The target is a putative inhibitor of MCP methylation, CheC, from Spirochaetales: MQAKIINPFLAAAIALFKDTFGLEAVAGEIYAVQDQINHRWEISGVLGITGDHHGVVALRLPRVLADKMLHKSGVHTRDEHERQEMVNNMVGELTNIIAGNAANQFEDADIDISPPVVVLGAHHEIHWPRIAPVIGIPFRTPAGPFEVDVCLQ

The starting design is an 89-residue minibinder: MNLRIELSDDGKPKFEPPPRRYWPGSLEKALKSLRVKMGEPTVESEDDNTYVVRIPFESPRGRKYILRLRVSVDDDGNIRVDSIDIEKA

Predicted starting complex, target first:
Amino acid sequence: MQAKIINPFLAAAIALFKDTFGLEAVAGEIYAVQDQINHRWEISGVLGITGDHHGVVALRLPRVLADKMLHKSGVHTRDEHERQEMVNNMVGELTNIIAGNAANQFEDADIDISPPVVVLGAHHEIHWPRIAPVIGIPFRTPAGPFEVDVCLQ
Amino acid sequence: MNLRIELSDDGKPKFEPPPRRYWPGSLEKALKSLRVKMGEPTVESEDDNTYVVRIPFESPRGRKYILRLRVSVDDDGNIRVDSIDIEKA
């Protein structure tokens, strides 16, 4: 996958984490995702992209990071049930922002993005379309790690 | 708005939209221009532990689509998204 496709997602994630949560996200080594079985992602926001580019994008993170991000967002919740609902909803909306802002950087491309879907579970899996390599963009923050996975043609 | 997929206590997946809530500050502002119109999701069982989810949506330019997911529960009881596709409505 070309740097022209990947760099917009990397930049969008860094900007979002800094501007909304005050978290400096540092990208690690970009890699081809090949094994879904041994991952630590407890929450994934997933969406599709269609048009001049098409594929699937995911934002993946551990619950601990998502919890800290909700706290940093200033959202007030009445009980643990509401807090869990808001954490999960937040992950979907963050996926939308990363993908939407990244897609806006594709010059001369006519692109639409789907609403996000949030998948929960300590060992959930995502099987990617066989249209392109799946590129993982790992990040570290002071509050924990996350990853943006891109399968885009 | 988004759709949540998680394992319920009986070992079957559940598919729920979260309650609508406004986000504080810059997060709500960032989302306002990016949200698409989402129609009512449908969920159909295809066989034991496999479900097809269809989510109608409309882009800001008025193009109509269906987001289609195939979701199963694997042998270890974990959610697996088997496929994700976008179809024109």

The site has a strand face and a helical face. On the first, binder strands pair with the target backbone at Pro116 to Leu120 and Glu125 to His127, and cover a largely nonpolar surface that includes Val46, Val56, Val117 and Val119. On the second, a binder loop and helix meet target Leu70, Met86, Asn89, Met90 and Ile97, bordered by glutamates. All structures and binding effects described here are computed predictions, not experimental findings. Mutations are always in the binder, and each mutant is built on and compared with the incumbent, the best design so far.

The first mutant, I55E/D82Y, alters an isoleucine that grazes target Pro115 and Val117 and an aspartate that grazes target His127. It is expected to leave binding about as it is. Tyr82 rests against His127 while Glu55 stays peripheral, but binder Leu3 loses a backbone hydrogen bond, so gains and losses may cancel.

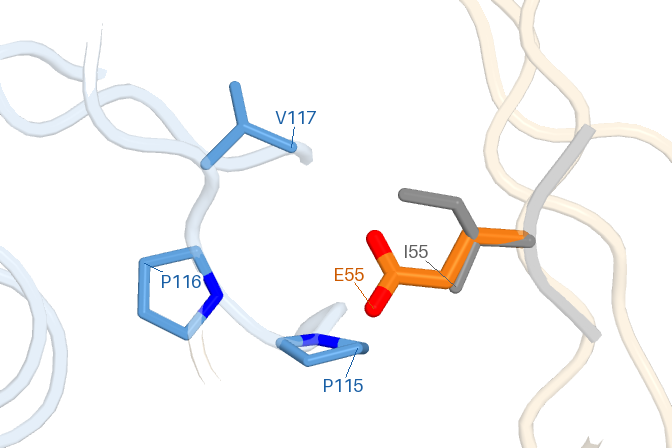
I55E beside target Pro115, Pro116 and Val117, with the old side chain in gray, the new one in orange and target residues in blue. The close-ups each come from a single predicted structure, whose polar contacts are dashed; the discussion ignores those that don't recur across predictions.

R4H/R80Y replaces two strand arginines, Arg4 lying against target Asn88 and Leu120, and Arg80 against target Glu125 and His127. Next to the incumbent, this mutant is predicted to bind about equally well. His4 trades Leu120 for target Asn89 and Val118, and Tyr80 keeps the same partners, suggesting that neither charge is essential.

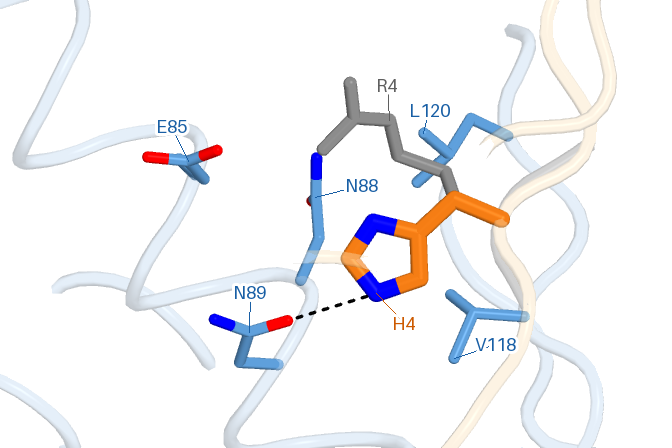
R4H with target Glu85, Asn88, Asn89, Val118 and Leu120.

R4E/V81A reverses the charge at position 4 and shortens Val81, which touches target Val119 and pairs with the backbone of Glu125 and His127. The modelled result is much the same binding. Glu4 retains only Asn88, and Ala81 loses Val119 but keeps the backbone pairing, which may matter more.

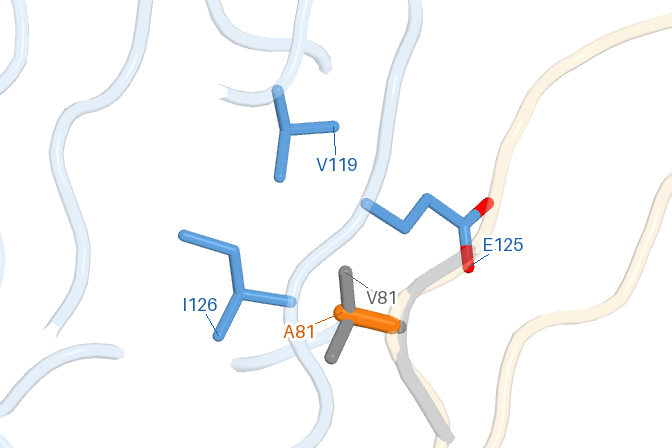
V81A with target Val119, Glu125 and Ile126.

I5M/I86A changes two strand isoleucines, Ile5 on target Val117 and Ile86 across target Gly48, Ile49 and Thr50. The predicted effect on binding is negative. Met5 preserves the strand pairing and adds target Val119, whereas Ala86 reaches only Thr50. Either the lost coverage or the more flexible methionine could be responsible.

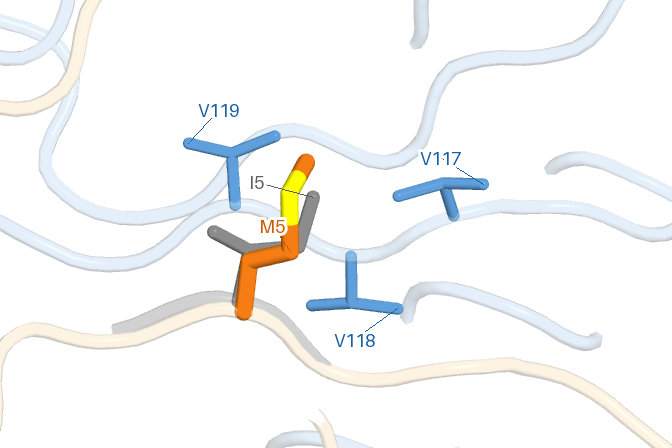
I5M with target Val117, Val118 and Val119.

S26N/R80A alters a helix serine that skims target Thr20 and truncates the arginine beside target Glu125 and His127. By the model's reckoning, this mutant is about as good a binder as the incumbent, still the starting design. Asn26 only brushes target Asp19 and Ala80 hardly reaches its neighbours, so the Arg80 side chain appears dispensable.

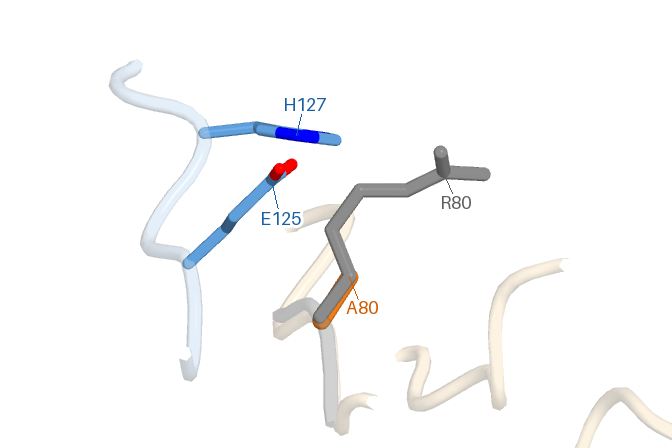
R80A with target Glu125 and His127.

W23Y/L34Y changes two loop residues on the helical face. Trp23 lies among target Leu70, Val75, Met86, Asn89 and Met90, and Leu34 against target Asn96, Ile97 and Gly100. The pair is expected to improve binding, and this mutant becomes the incumbent. Tyr23 still contacts Leu70 and both methionines, and forms hydrogen bonds with Asn89 and the backbone of Met86 and Met90. Tyr34 keeps the leucine's partners and adds hydrogen bonds to target Asn101 and Asn104. A ring bearing a hydroxyl plausibly suits these mixed polar and nonpolar surfaces, although neither mutation can be credited alone.

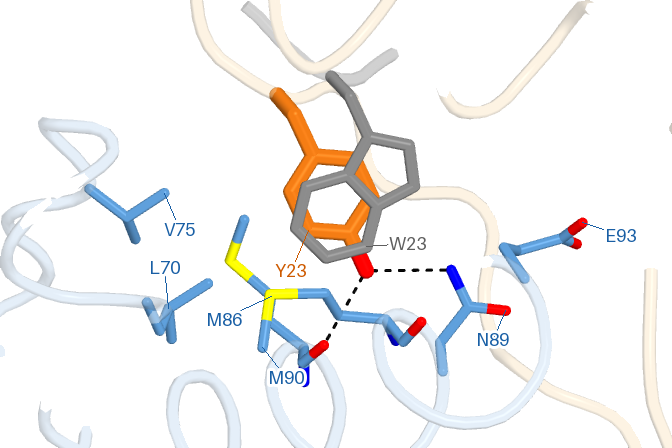
W23Y with target Leu70, Val75, Met86, Asn89, Met90 and Glu93.

R4F/I86E replaces the arginine on target Asn88 and Leu120 and the isoleucine over target Gly48 to Thr50. Compared with the new incumbent, it is predicted to bind about as well. Phe4 spreads over target Glu85, Asn88, Asn89 and Val118. Glu86 retains Gly48 and Thr50, perhaps because its methylene groups partly substitute for isoleucine.

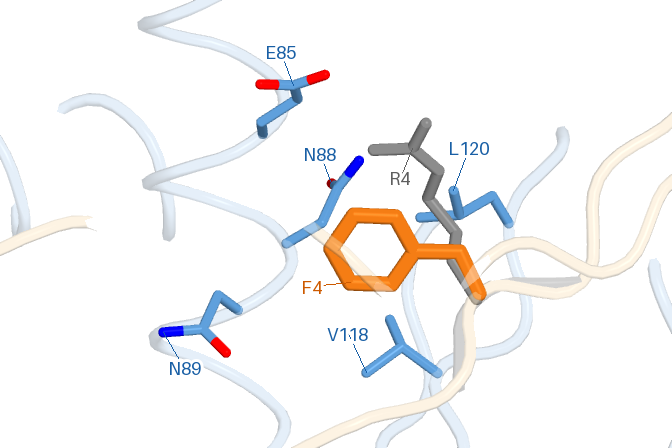
R4F with target Glu85, Asn88, Asn89, Val118 and Leu120.

R4I/R21F changes the same Arg4 together with loop residue Arg21, which touches target Met86 and forms salt bridges with target Glu82 and Glu85. The computed result is better binding, and both mutations join the incumbent. Ile4 keeps target Asn88 and Leu120 and adds Val118, while Phe21 gives up the salt bridges to lie against target Glu85, Met86 and Asn89. Burying nonpolar surface may be worth more here than exposed ion pairs, and isoleucine suits a strand, but the two contributions are not separated.

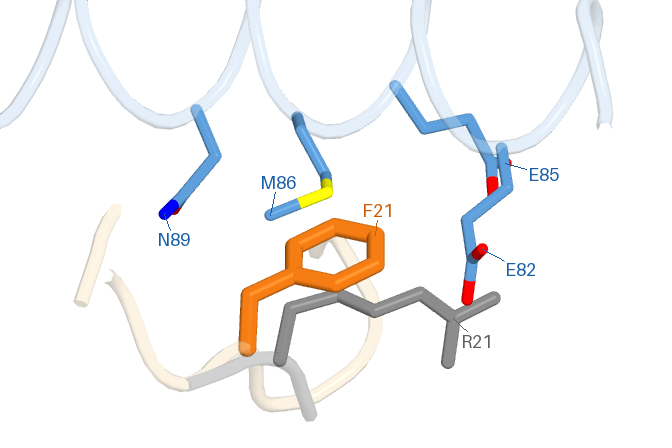
R21F with target Glu82, Glu85, Met86 and Asn89.

L3G/V81K affects both paired strands. Leu3 makes backbone hydrogen bonds to target Pro116 and Val118, and Val81 makes them to target Glu125 and His127 while touching Val119. The predicted effect is strongly negative. Gly3 keeps its bonds, but Lys81 loses both its pairing and Val119, and binder Arg80 now bonds to the Glu125 backbone. A long, charged residue probably displaces this strand, and glycine may loosen the other, where binder Ile4 loses contacts.

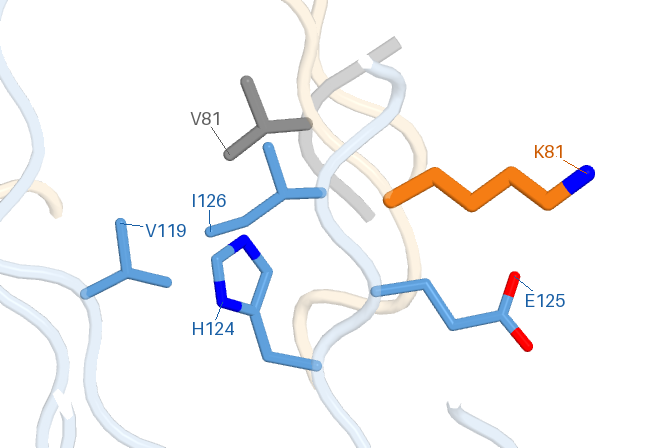
V81K with target Val119, His124, Glu125 and Ile126.

R61K/I84L alters a loop arginine with no lasting partner and a strand isoleucine on target Val46 and Val56. The model rates this mutant roughly level with the incumbent. Lys61 forms a salt bridge with target Asp110 and a hydrogen bond to the Ile111 backbone, and Leu84 adds target Leu47. Binder Val81 loses target Val119, possibly offsetting these gains.

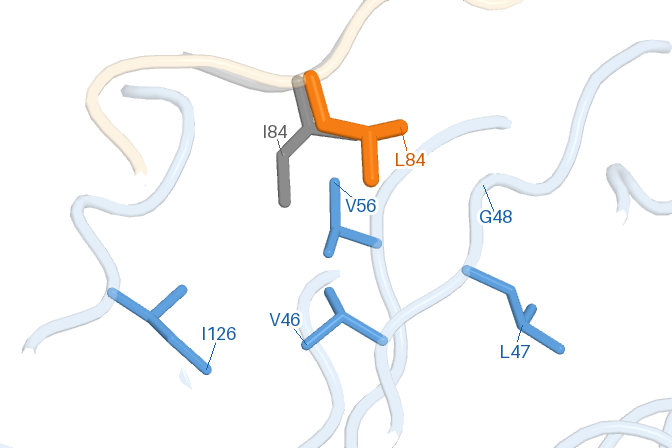
I84L with target Val46, Leu47, Gly48, Val56 and Ile126.

D85E/I86V changes binder Asp85, which has no persistent contact, and its neighbour over target Gly48 to Thr50. It is expected to leave binding essentially unchanged. The new glutamate is likewise unengaged, and Val86 loses Ile49 but apparently still covers enough of the target strand.

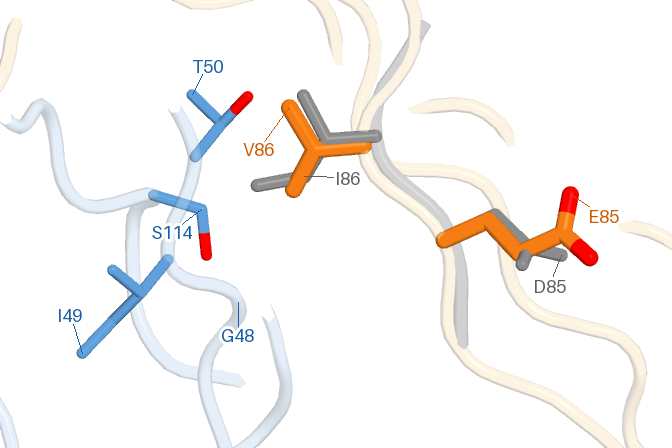
I86V and D85E with target Gly48, Ile49, Thr50 and Ser114.

R61K/R80S replaces the unengaged Arg61 and the arginine against target Glu125 and His127. Beside the incumbent, it is predicted to bind similarly. Lys61 again pairs with target Asp110, and Ser80 hydrogen bonds to His127. Such polar contacts may gain little over those with water.

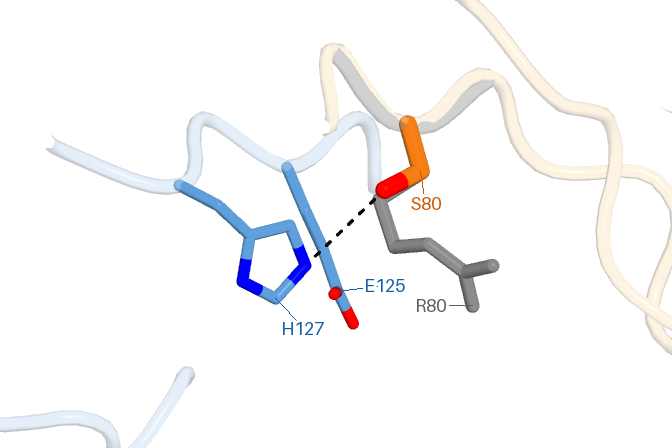
R80S with target Glu125 and His127.

I79V/V81Y changes two residues that touch target Val119 and pair with the strand carrying Glu125. Here the modelled binding is far worse. Both retain their backbone bonds and Val119, and Tyr81 even adds target Val46 and Val117, so their own contacts do not explain the loss. Crowding by the ring is possible, since binder Ile84 no longer reaches Val46, but a cost from I79V cannot be excluded.

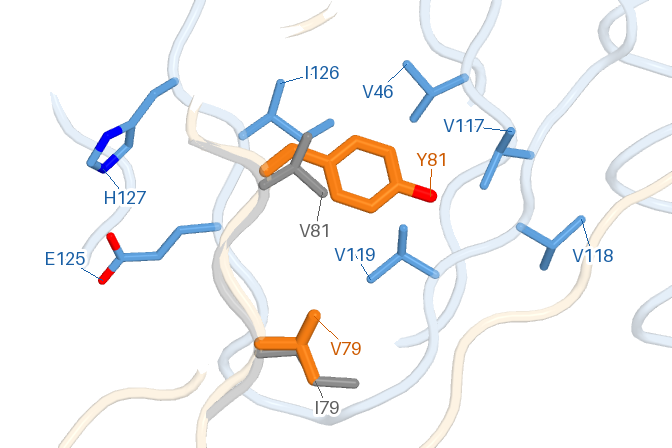
V81Y and I79V with target Val46, Val117, Val118, Val119, Glu125, Ile126 and His127.

Y23K/L67V replaces the tyrosine held among target Leu70, Met86, Asn89 and Met90, and a strand leucine on target Ser114. By the model's reckoning, this is a weaker binder than the incumbent. Val67 still meets Ser114, but Lys23 finds no stable partner, and nearby binder Pro24 and Leu27 lose contacts. The likeliest cause is that a charged, flexible chain cannot replace the ring on this largely nonpolar patch.

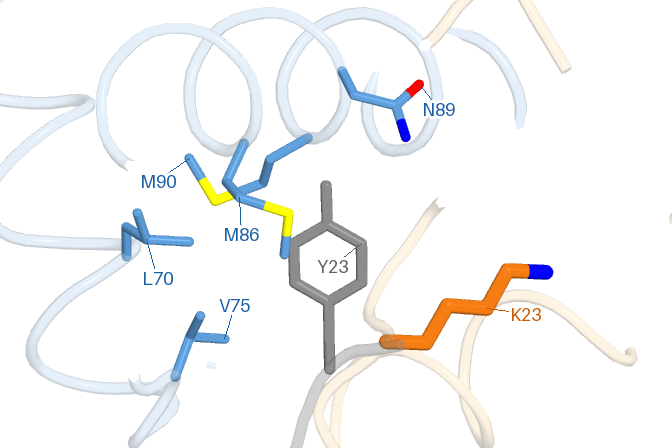
Y23K with target Leu70, Val75, Met86, Asn89 and Met90.

P18S/R80S puts serine in place of a loop proline on target Asn89 and the arginine on target Glu125 and His127. It is expected to leave binding much as it is. Ser18 hydrogen bonds to Asn89 and Ser80 to His127, seemingly an even exchange for the larger side chains.

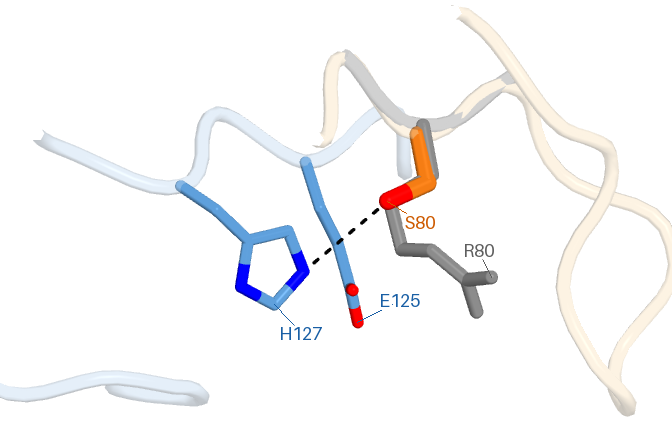
R80S with target Glu125 and His127.

L31T/S33K alters the binder helix, where Leu31 touches target Glu93 and Ser33 has no regular partner. Next to the incumbent, it is predicted to bind about equally well. Thr31 keeps Glu93 and Lys33 only grazes target Asn101, suggesting that neither position is demanding.

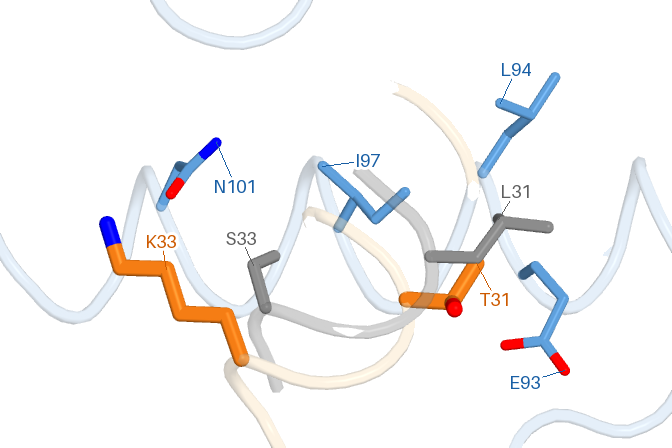
L31T and S33K with target Glu93, Leu94, Ile97 and Asn101.

The best design by prediction is therefore R4I/R21F/W23Y/L34Y: MNLIIELSDDGKPKFEPPPRFYYPGSLEKALKSYRVKMGEPTVESEDDNTYVVRIPFESPRGRKYILRLRVSVDDDGNIRVDSIDIEKA

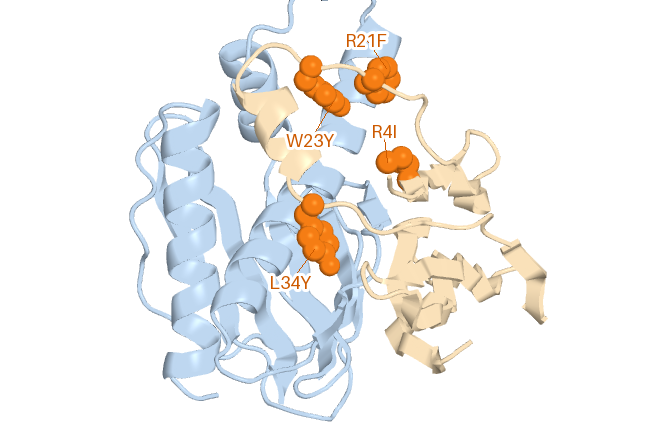
The final complex, with the target in pale blue, the binder in pale orange and side chains that differ from the start as orange spheres.

The predictions favor a binder that pairs with both target strand edges, through the backbone of binder positions 3 and 5 on one side and 79 and 81 on the other, with aliphatic side chains covering the target valines. Position 81 appears to need a small side chain: valine or alanine serves, whereas lysine and tyrosine each occur in a mutant predicted to bind far worse. On the helical face, the favored residues are tyrosines at 23 and 34, and phenylalanine at 21 together with isoleucine at 4 on the adjoining strand. Of the tyrosines, Tyr23 has the firmer support, since Tyr34 retains only a backbone hydrogen bond to target Asn96 in the final complex.

Binder position 80 accepts varied side chains, as does 4, and extra polar contacts from 18 or 61 bring no evident predicted gain. Because the mutations come in pairs, individual assignments remain inferences. The predictions argue chiefly against bulk or charge at 81 and loss of the ring at 23, and more tentatively against glycine at 3, methionine at 5 and alanine at 86.